Redesigning a minibinder for a Maricaulis DUF1795 protein

A single glutamate, set in a helix near aromatic and aliphatic side chains, is the only acidic residue in this binding site on a DUF1795 domain-containing protein from Maricaulis. All structures here come from modelling, and the effects on binding are calculated from them, not measured.

Target: MMAGAHAQAVQPGLYDGRSIEGWTYSAERSSVAGLPTWVLTQASGDRVPVNCNIGTSPMSGSLSQWQEYFATVTPQSFMQELRSAGTDATAGYLTEVVTLNDRLALRNLLAANASGQKLEFMIVTISGADTLTTLTCTAFEGQLLPLMTEFYRFADQMRLDSAPAR

Starting binder: MEEIRKIFKKMLENNPELREKVREVLEKYEKGLSKDETLKELGKAFMPYNLSIWLHVYRAIKNGDGVITFEELVEMLKELLE

Backbone model:
Amino acid sequence: MMAGAHAQAVQPGLYDGRSIEGWTYSAERSSVAGLPTWVLTQASGDRVPVNCNIGTSPMSGSLSQWQEYFATVTPQSFMQELRSAGTDATAGYLTEVVTLNDRLALRNLLAANASGQKLEFMIVTISGADTLTTLTCTAFEGQLLPLMTEFYRFADQMRLDSAPAR
Amino acid sequence: MEEIRKIFKKMLENNPELREKVREVLEKYEKGLSKDETLKELGKAFMPYNLSIWLHVYRAIKNGDGVITFEELVEMLKELLE
């Protein structure tokens, strides 16, 4: 038995090889994004950038600061944050606090321009004790709402890394 | 920092156009572009490739108590561009 097959701790932002039903891991998109990235399985041969990626990073600030942020953020304030960070956000559709995998999470639905093309996003920020996990699902303009069920199914299958003993 | 560095390394190695844009932004910074404008220009460059990691880094820098400082980001990017 390979030692990694039983470990809970795997690559940041990934469950240890469990497939996400309905989605296919894409080595090409993962290389472009620098993060593990999946595309819709039925979209093979499709050049549409419909994909989801997962990243986990050490938490900036305290858990209570992030919980306060989650409680106060609005679609408008999230768009302002994106714009300040250099993202040409054009519409904020929804900001809501949800529970995923027994953790508090912030879900944002929005649109932004990238290289002259309007894209739509679901961005989910999930707080842990000392890490943040961000799920970003990307679609072409007009495709977010029709694909929300598929994006939610991705999020439901996502597992947060268990931090090994710190 | 090591995890952040790995992500940026992959993006820069795999995307020559991004490498050039980032190099241009850092040159402007060395010629006097402000920190805030440099962060905006880096954000414009990285956003099409990985919005998630860019937002995380941006927030860490703005919070000032985080995983990476602006100076550390600039130094890291310079090293990765060599």

The 82-residue binder meets the target mainly through helices 1, 3 and 4, with its Arg59 paired to that glutamate, Glu81. Each variant is compared with the baseline, the best design so far.

The first variant is K40Q, in binder helix 3, where Lys40 grazes target residues Arg83 to Gly86. Predicted binding is essentially unchanged, and the lysine stays. The glutamine hydrogen bonds to the backbone of target Arg83 and Ser84, but such bonds may only replace ones made with water.

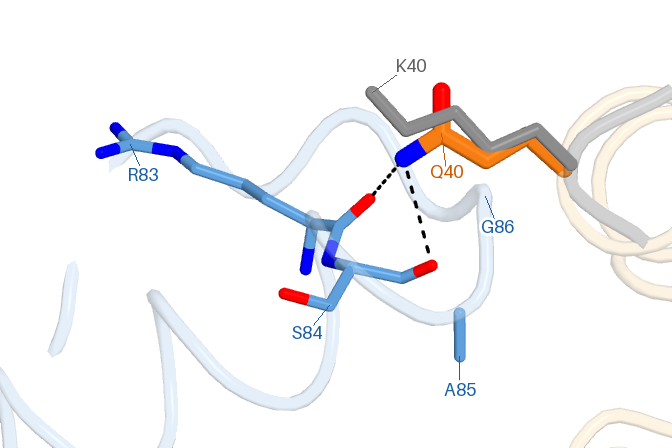
K40Q beside target Arg83 to Gly86, with the old side chain gray, the new one orange and target residues blue. Throughout, dashed lines are the polar contacts of just the one model drawn; the text follows the consensus of the predictions, so the two can differ.

Next come P48S and Y58M. Pro48, in helix 3, brushes target Ser115, while Tyr58, in helix 4, lies against target Ser84 and Ala85 and hydrogen bonds to the Ser84 backbone. The calculation disfavors the pair, and both are dropped. The model finds no reliable placement for this binder, so its contacts cannot be interpreted.

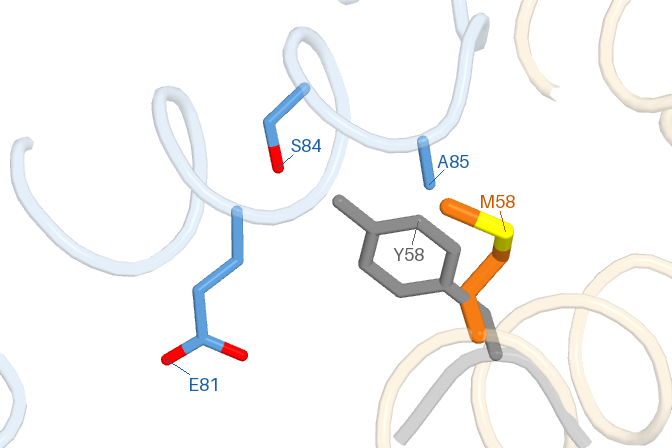
Y58M with target Glu81, Ser84 and Ala85.

S52G and I53E alter neighbors in helix 4. Ser52 contacts Thr134 and hydrogen bonds to Thr136 on a target strand, and Ile53 just reaches target Ser57. This variant comes out far ahead in the prediction and becomes the baseline. Both new residues touch the target only lightly, but binder Leu55 gains contact with target Phe78, and binder Asp65 bonds to the backbone of target Gly61. Removing the serine side chain may let the helix settle better, although neither change is tested alone.

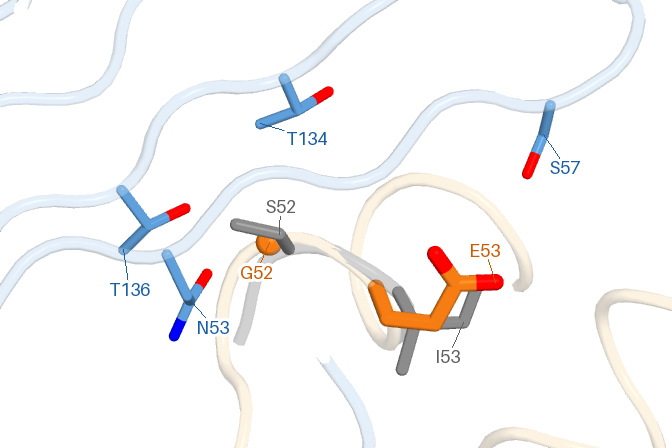
S52G and I53E with target Asn53, Ser57, Thr134 and Thr136.

K10T and K44R replace lysines resting on target loop glycines: Lys10 of helix 1 on Gly34, and Lys44 of helix 3 on Gly86. Together they are predicted to improve binding, and both carry forward. Thr10 contacts target Ser31 as well as Gly34, Arg44 only skims Gly86, and binder Asn14 loses its bond to the Ser31 backbone. The compact threonine may fit this surface well, but the credit cannot be divided.

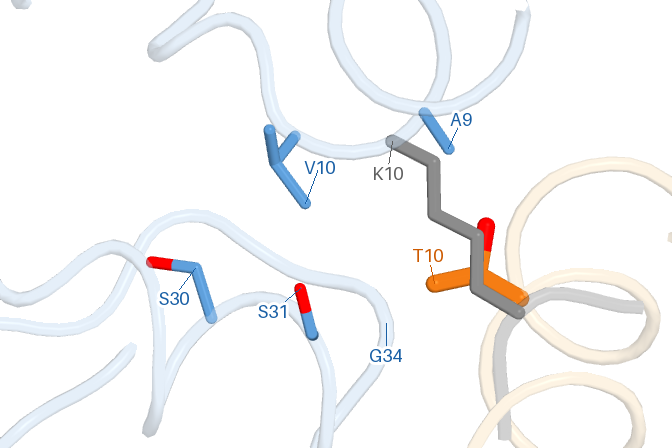
K10T with target Ser30, Ser31 and Gly34.

The following variant combines K40D and E53Y. In this baseline, Lys40 leans on target Gly86, and Glu53 has marginal contact with target Ser57. The prediction puts it far behind, so it is discarded. Asp40 makes only faint contact, Tyr53 reaches target Leu35, and binder Met47 loses target Phe121. A carboxylate near backbone carbonyls could be unfavorable, or the bulky ring could disturb how the binder sits.

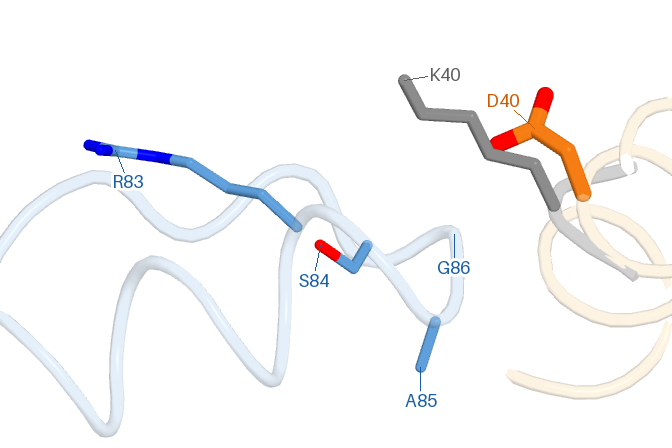
K40D with target Arg83 to Gly86.

P48E returns to the proline at the edge of target Ser115. The calculation shows no clear preference, and Pro48 remains. The glutamate hydrogen bonds to Ser115, a gain perhaps offset by the cost of stripping water from a charged group.

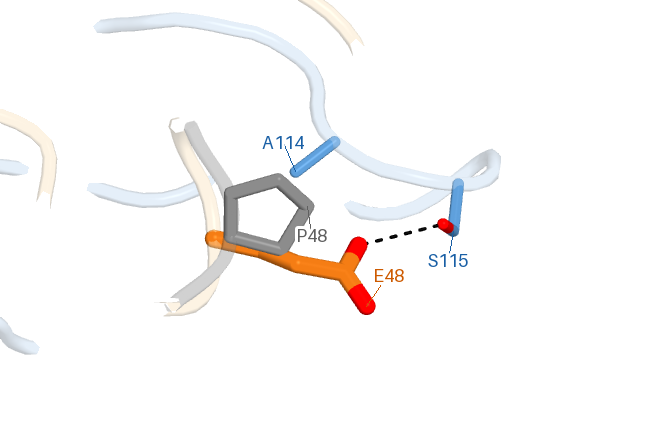
P48E with target Ala114 and Ser115.

M47R changes a helix 3 methionine nestled against target Thr87, Ala112, Ala114 and Phe121. It is predicted to impair binding and is set aside. The arginine bonds to the backbone of target Gly86 and keeps Thr87 and Ala114, but loses Ala112 and Phe121. A long, charged side chain probably suits this uncharged patch poorly.

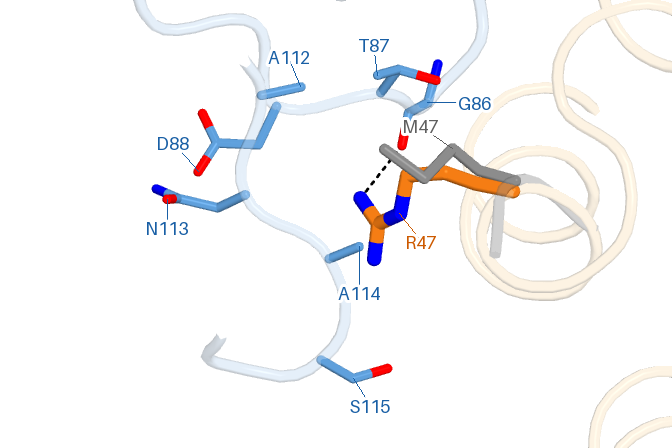
M47R with target Gly86, Thr87, Ala112 and Ala114.

M1F alters the binder's first residue, which has no lasting contact with the target. The variant is disfavored by the calculation, so Met1 stays. The phenylalanine makes no lasting contact either, leaving the result unexplained by the interface.

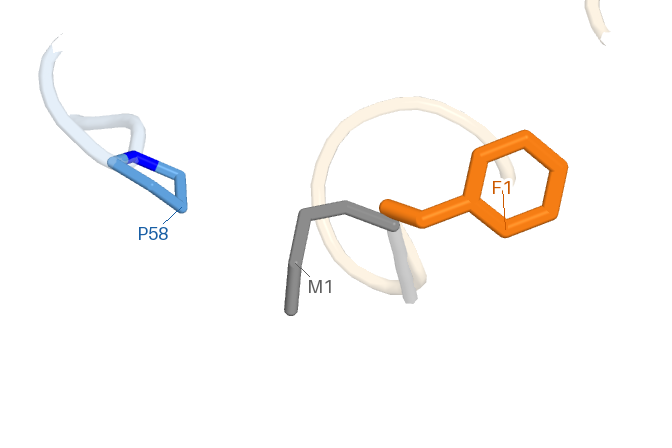
M1F with target Pro58.

Y58I replaces the helix 4 tyrosine covering target Ser84 and Ala85. It comes out behind in the prediction and is not kept. Isoleucine retains only Ala85, which suggests that a broad ring covers this part of the target helix better than a shorter, branched side chain.

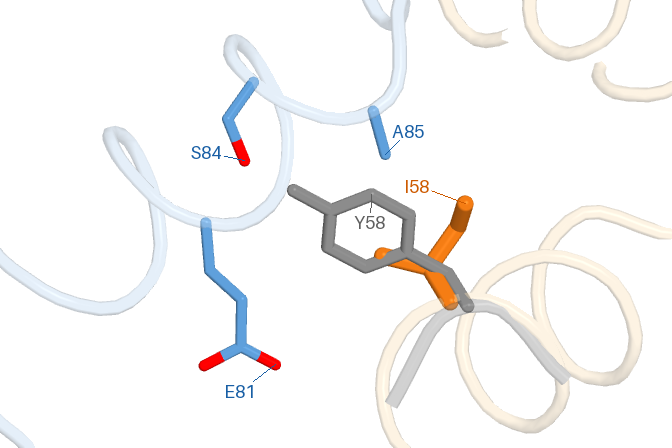
Y58I with target Glu81, Ser84 and Ala85.

Y49W and R59A are made together. Tyr49, in helix 3, grazes target Val32 and Ala33. Arg59, in helix 4, lies against target Trp66, hydrogen bonds to Tyr69 and forms the salt bridge with Glu81. Predicted binding is greatly impaired, and the baseline stands. Trp49 rests on Val32, but Ala59 makes no stable contact, and binder Leu55 loses target Phe78 and Glu81. Removing the arginine is the likelier cause, since it complements both the charge and the aromatic rings, though the tryptophan may contribute.

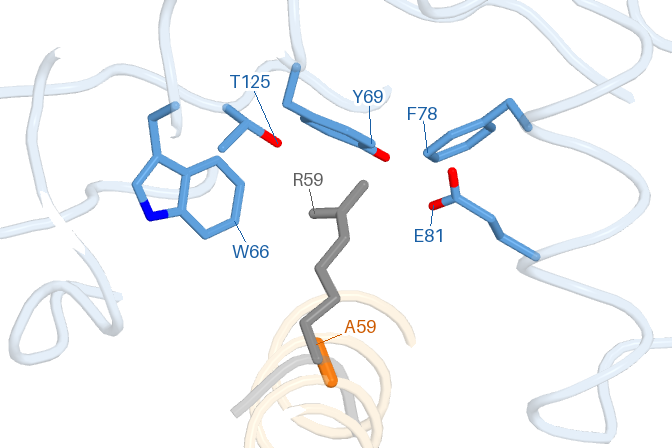
R59A with target Trp66, Tyr69, Phe78 and Glu81.

M47T revisits the methionine that contacts target Thr87, Ala112, Ala114 and Phe121. The calculation favors this change, and it joins the baseline. Threonine gives up the wider contacts but sits against Thr87 and hydrogen bonds to it, while binder Asn50 gains contact with target Ala33. A short side chain with a well-placed hydroxyl seems to be worth more here than reach.

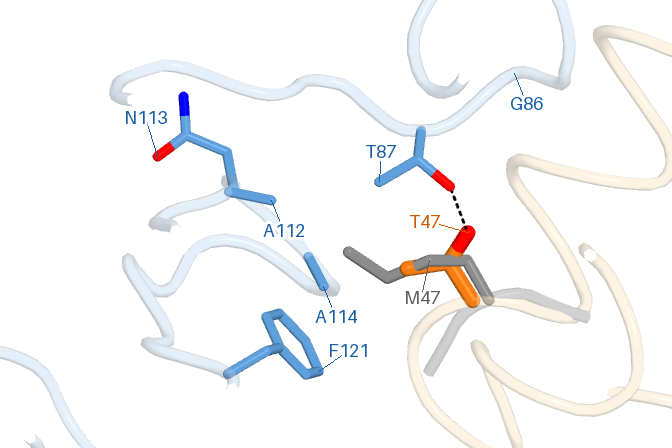
M47T with target Thr87, Ala112, Ala114 and Phe121.

M11R and L55K introduce positive charges. Met11, in helix 1, rests on target Ala33, and Leu55, in helix 4, on target Phe78, Glu81 and Leu82. The calculation strongly disfavors the combination, and neither is retained. Lys55 forms a salt bridge with Glu81 and a hydrogen bond to target Tyr69, yet the binder shifts. Arg11 hardly engages the target, binder Ile7 loses target Gly34 and Leu35, and binder Thr10 loses target Ser31. Either charge might disrupt nonpolar packing by more than the new bonds repay.

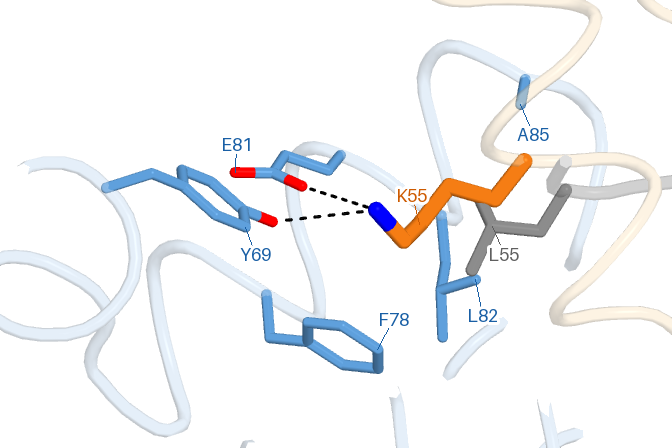
L55K with target Tyr69, Phe78, Glu81 and Leu82.

Y29H and T47V pair a helix 2 tyrosine that makes no regular target contact with the threonine bonded to target Thr87. This variant falls behind in the prediction, so the baseline holds. His29 also stays off the interface. Val47 still touches Thr87 but cannot hydrogen bond to it, and binder Leu51 loses that residue. Because valine resembles threonine in shape, the result points to the hydroxyl, although an effect of Y29H is possible.

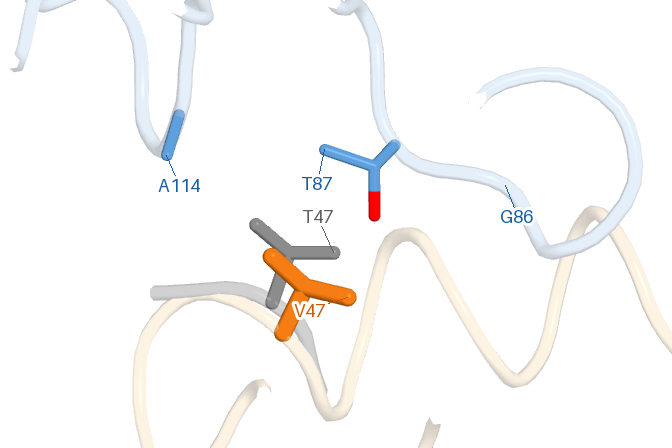
T47V with target Gly86, Thr87 and Ala114.

M76I lies in helix 5, where Met76 has no persistent contact with the target. Predicted binding stays about level, and the methionine is kept. Isoleucine is likewise off the interface, as fits a neutral exchange of hydrophobic residues.

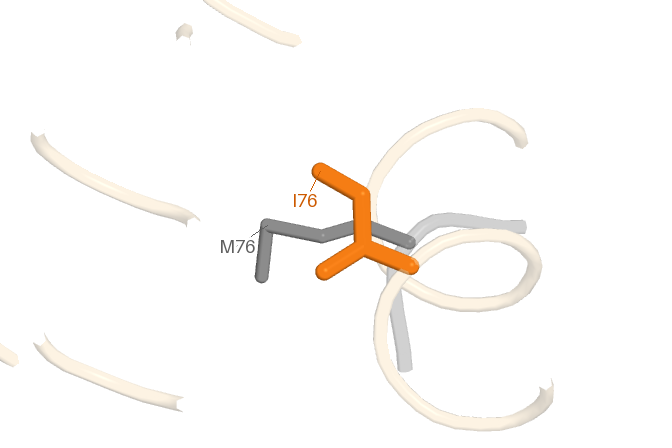
M76I, with no target residue close enough to draw.

R44E reverses the charge of the helix 3 arginine that skims target Gly86. The calculation rates it about even with the baseline, which keeps Arg44. Glu44 hydrogen bonds to Gly86 through backbone atoms alone, so side-chain charge probably matters little here.

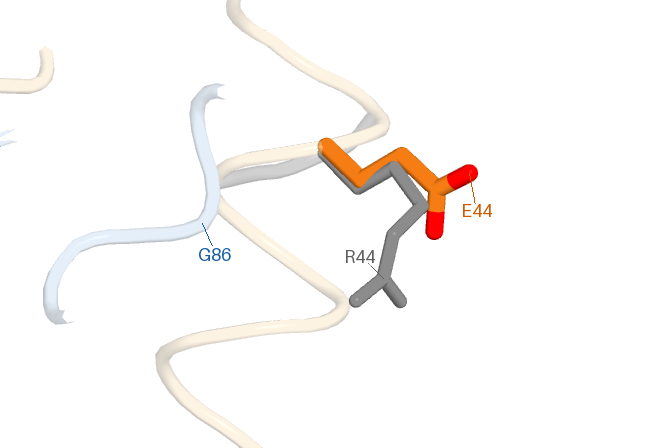
R44E with target Gly86.

The best design carries K10T, K44R, M47T, S52G and I53E. It comes out far ahead of the starting binder in the prediction, with a confidently modelled interface.

Final binder: MEEIRKIFKTMLENNPELREKVREVLEKYEKGLSKDETLKELGRAFTPYNLGEWLHVYRAIKNGDGVITFEELVEMLKELLE

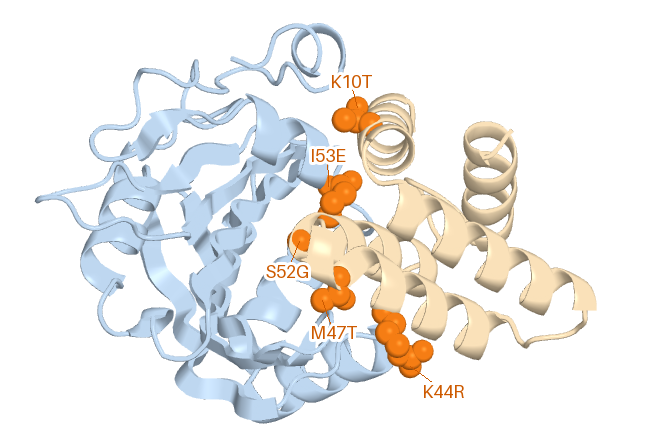
The final complex, with the target pale blue, the binder pale orange and side chains that differ from the start as orange spheres.

For this target, the predictions favor an interface built around binder helix 4. Arg59 supplies a long cation for target Glu81, Tyr69 and Trp66, and Tyr58 a ring over target Ser84 and Ala85. Binder Leu51 and Leu55 provide nonpolar surface for target Phe121, Ile123, Phe78 and Leu82, while binder Trp54 bonds to the Ala85 backbone. Glycine at binder position 52 is favored together with glutamate at 53. On the flanks, the preferred design places a small hydroxyl-bearing residue at 47 against target Thr87, and Ile7, Thr10 and Met11 along target Ser31 to Leu35.

The predictions argue against arginine at binder position 47 and isoleucine at 58. From paired changes, they also caution against removing Arg59, adding positive charge at 11 and 55, or combining aspartate at 40 with a bulky ring at 53. Extra hydrogen bonds from positions 40, 44 and 48 bring no clear predicted gain.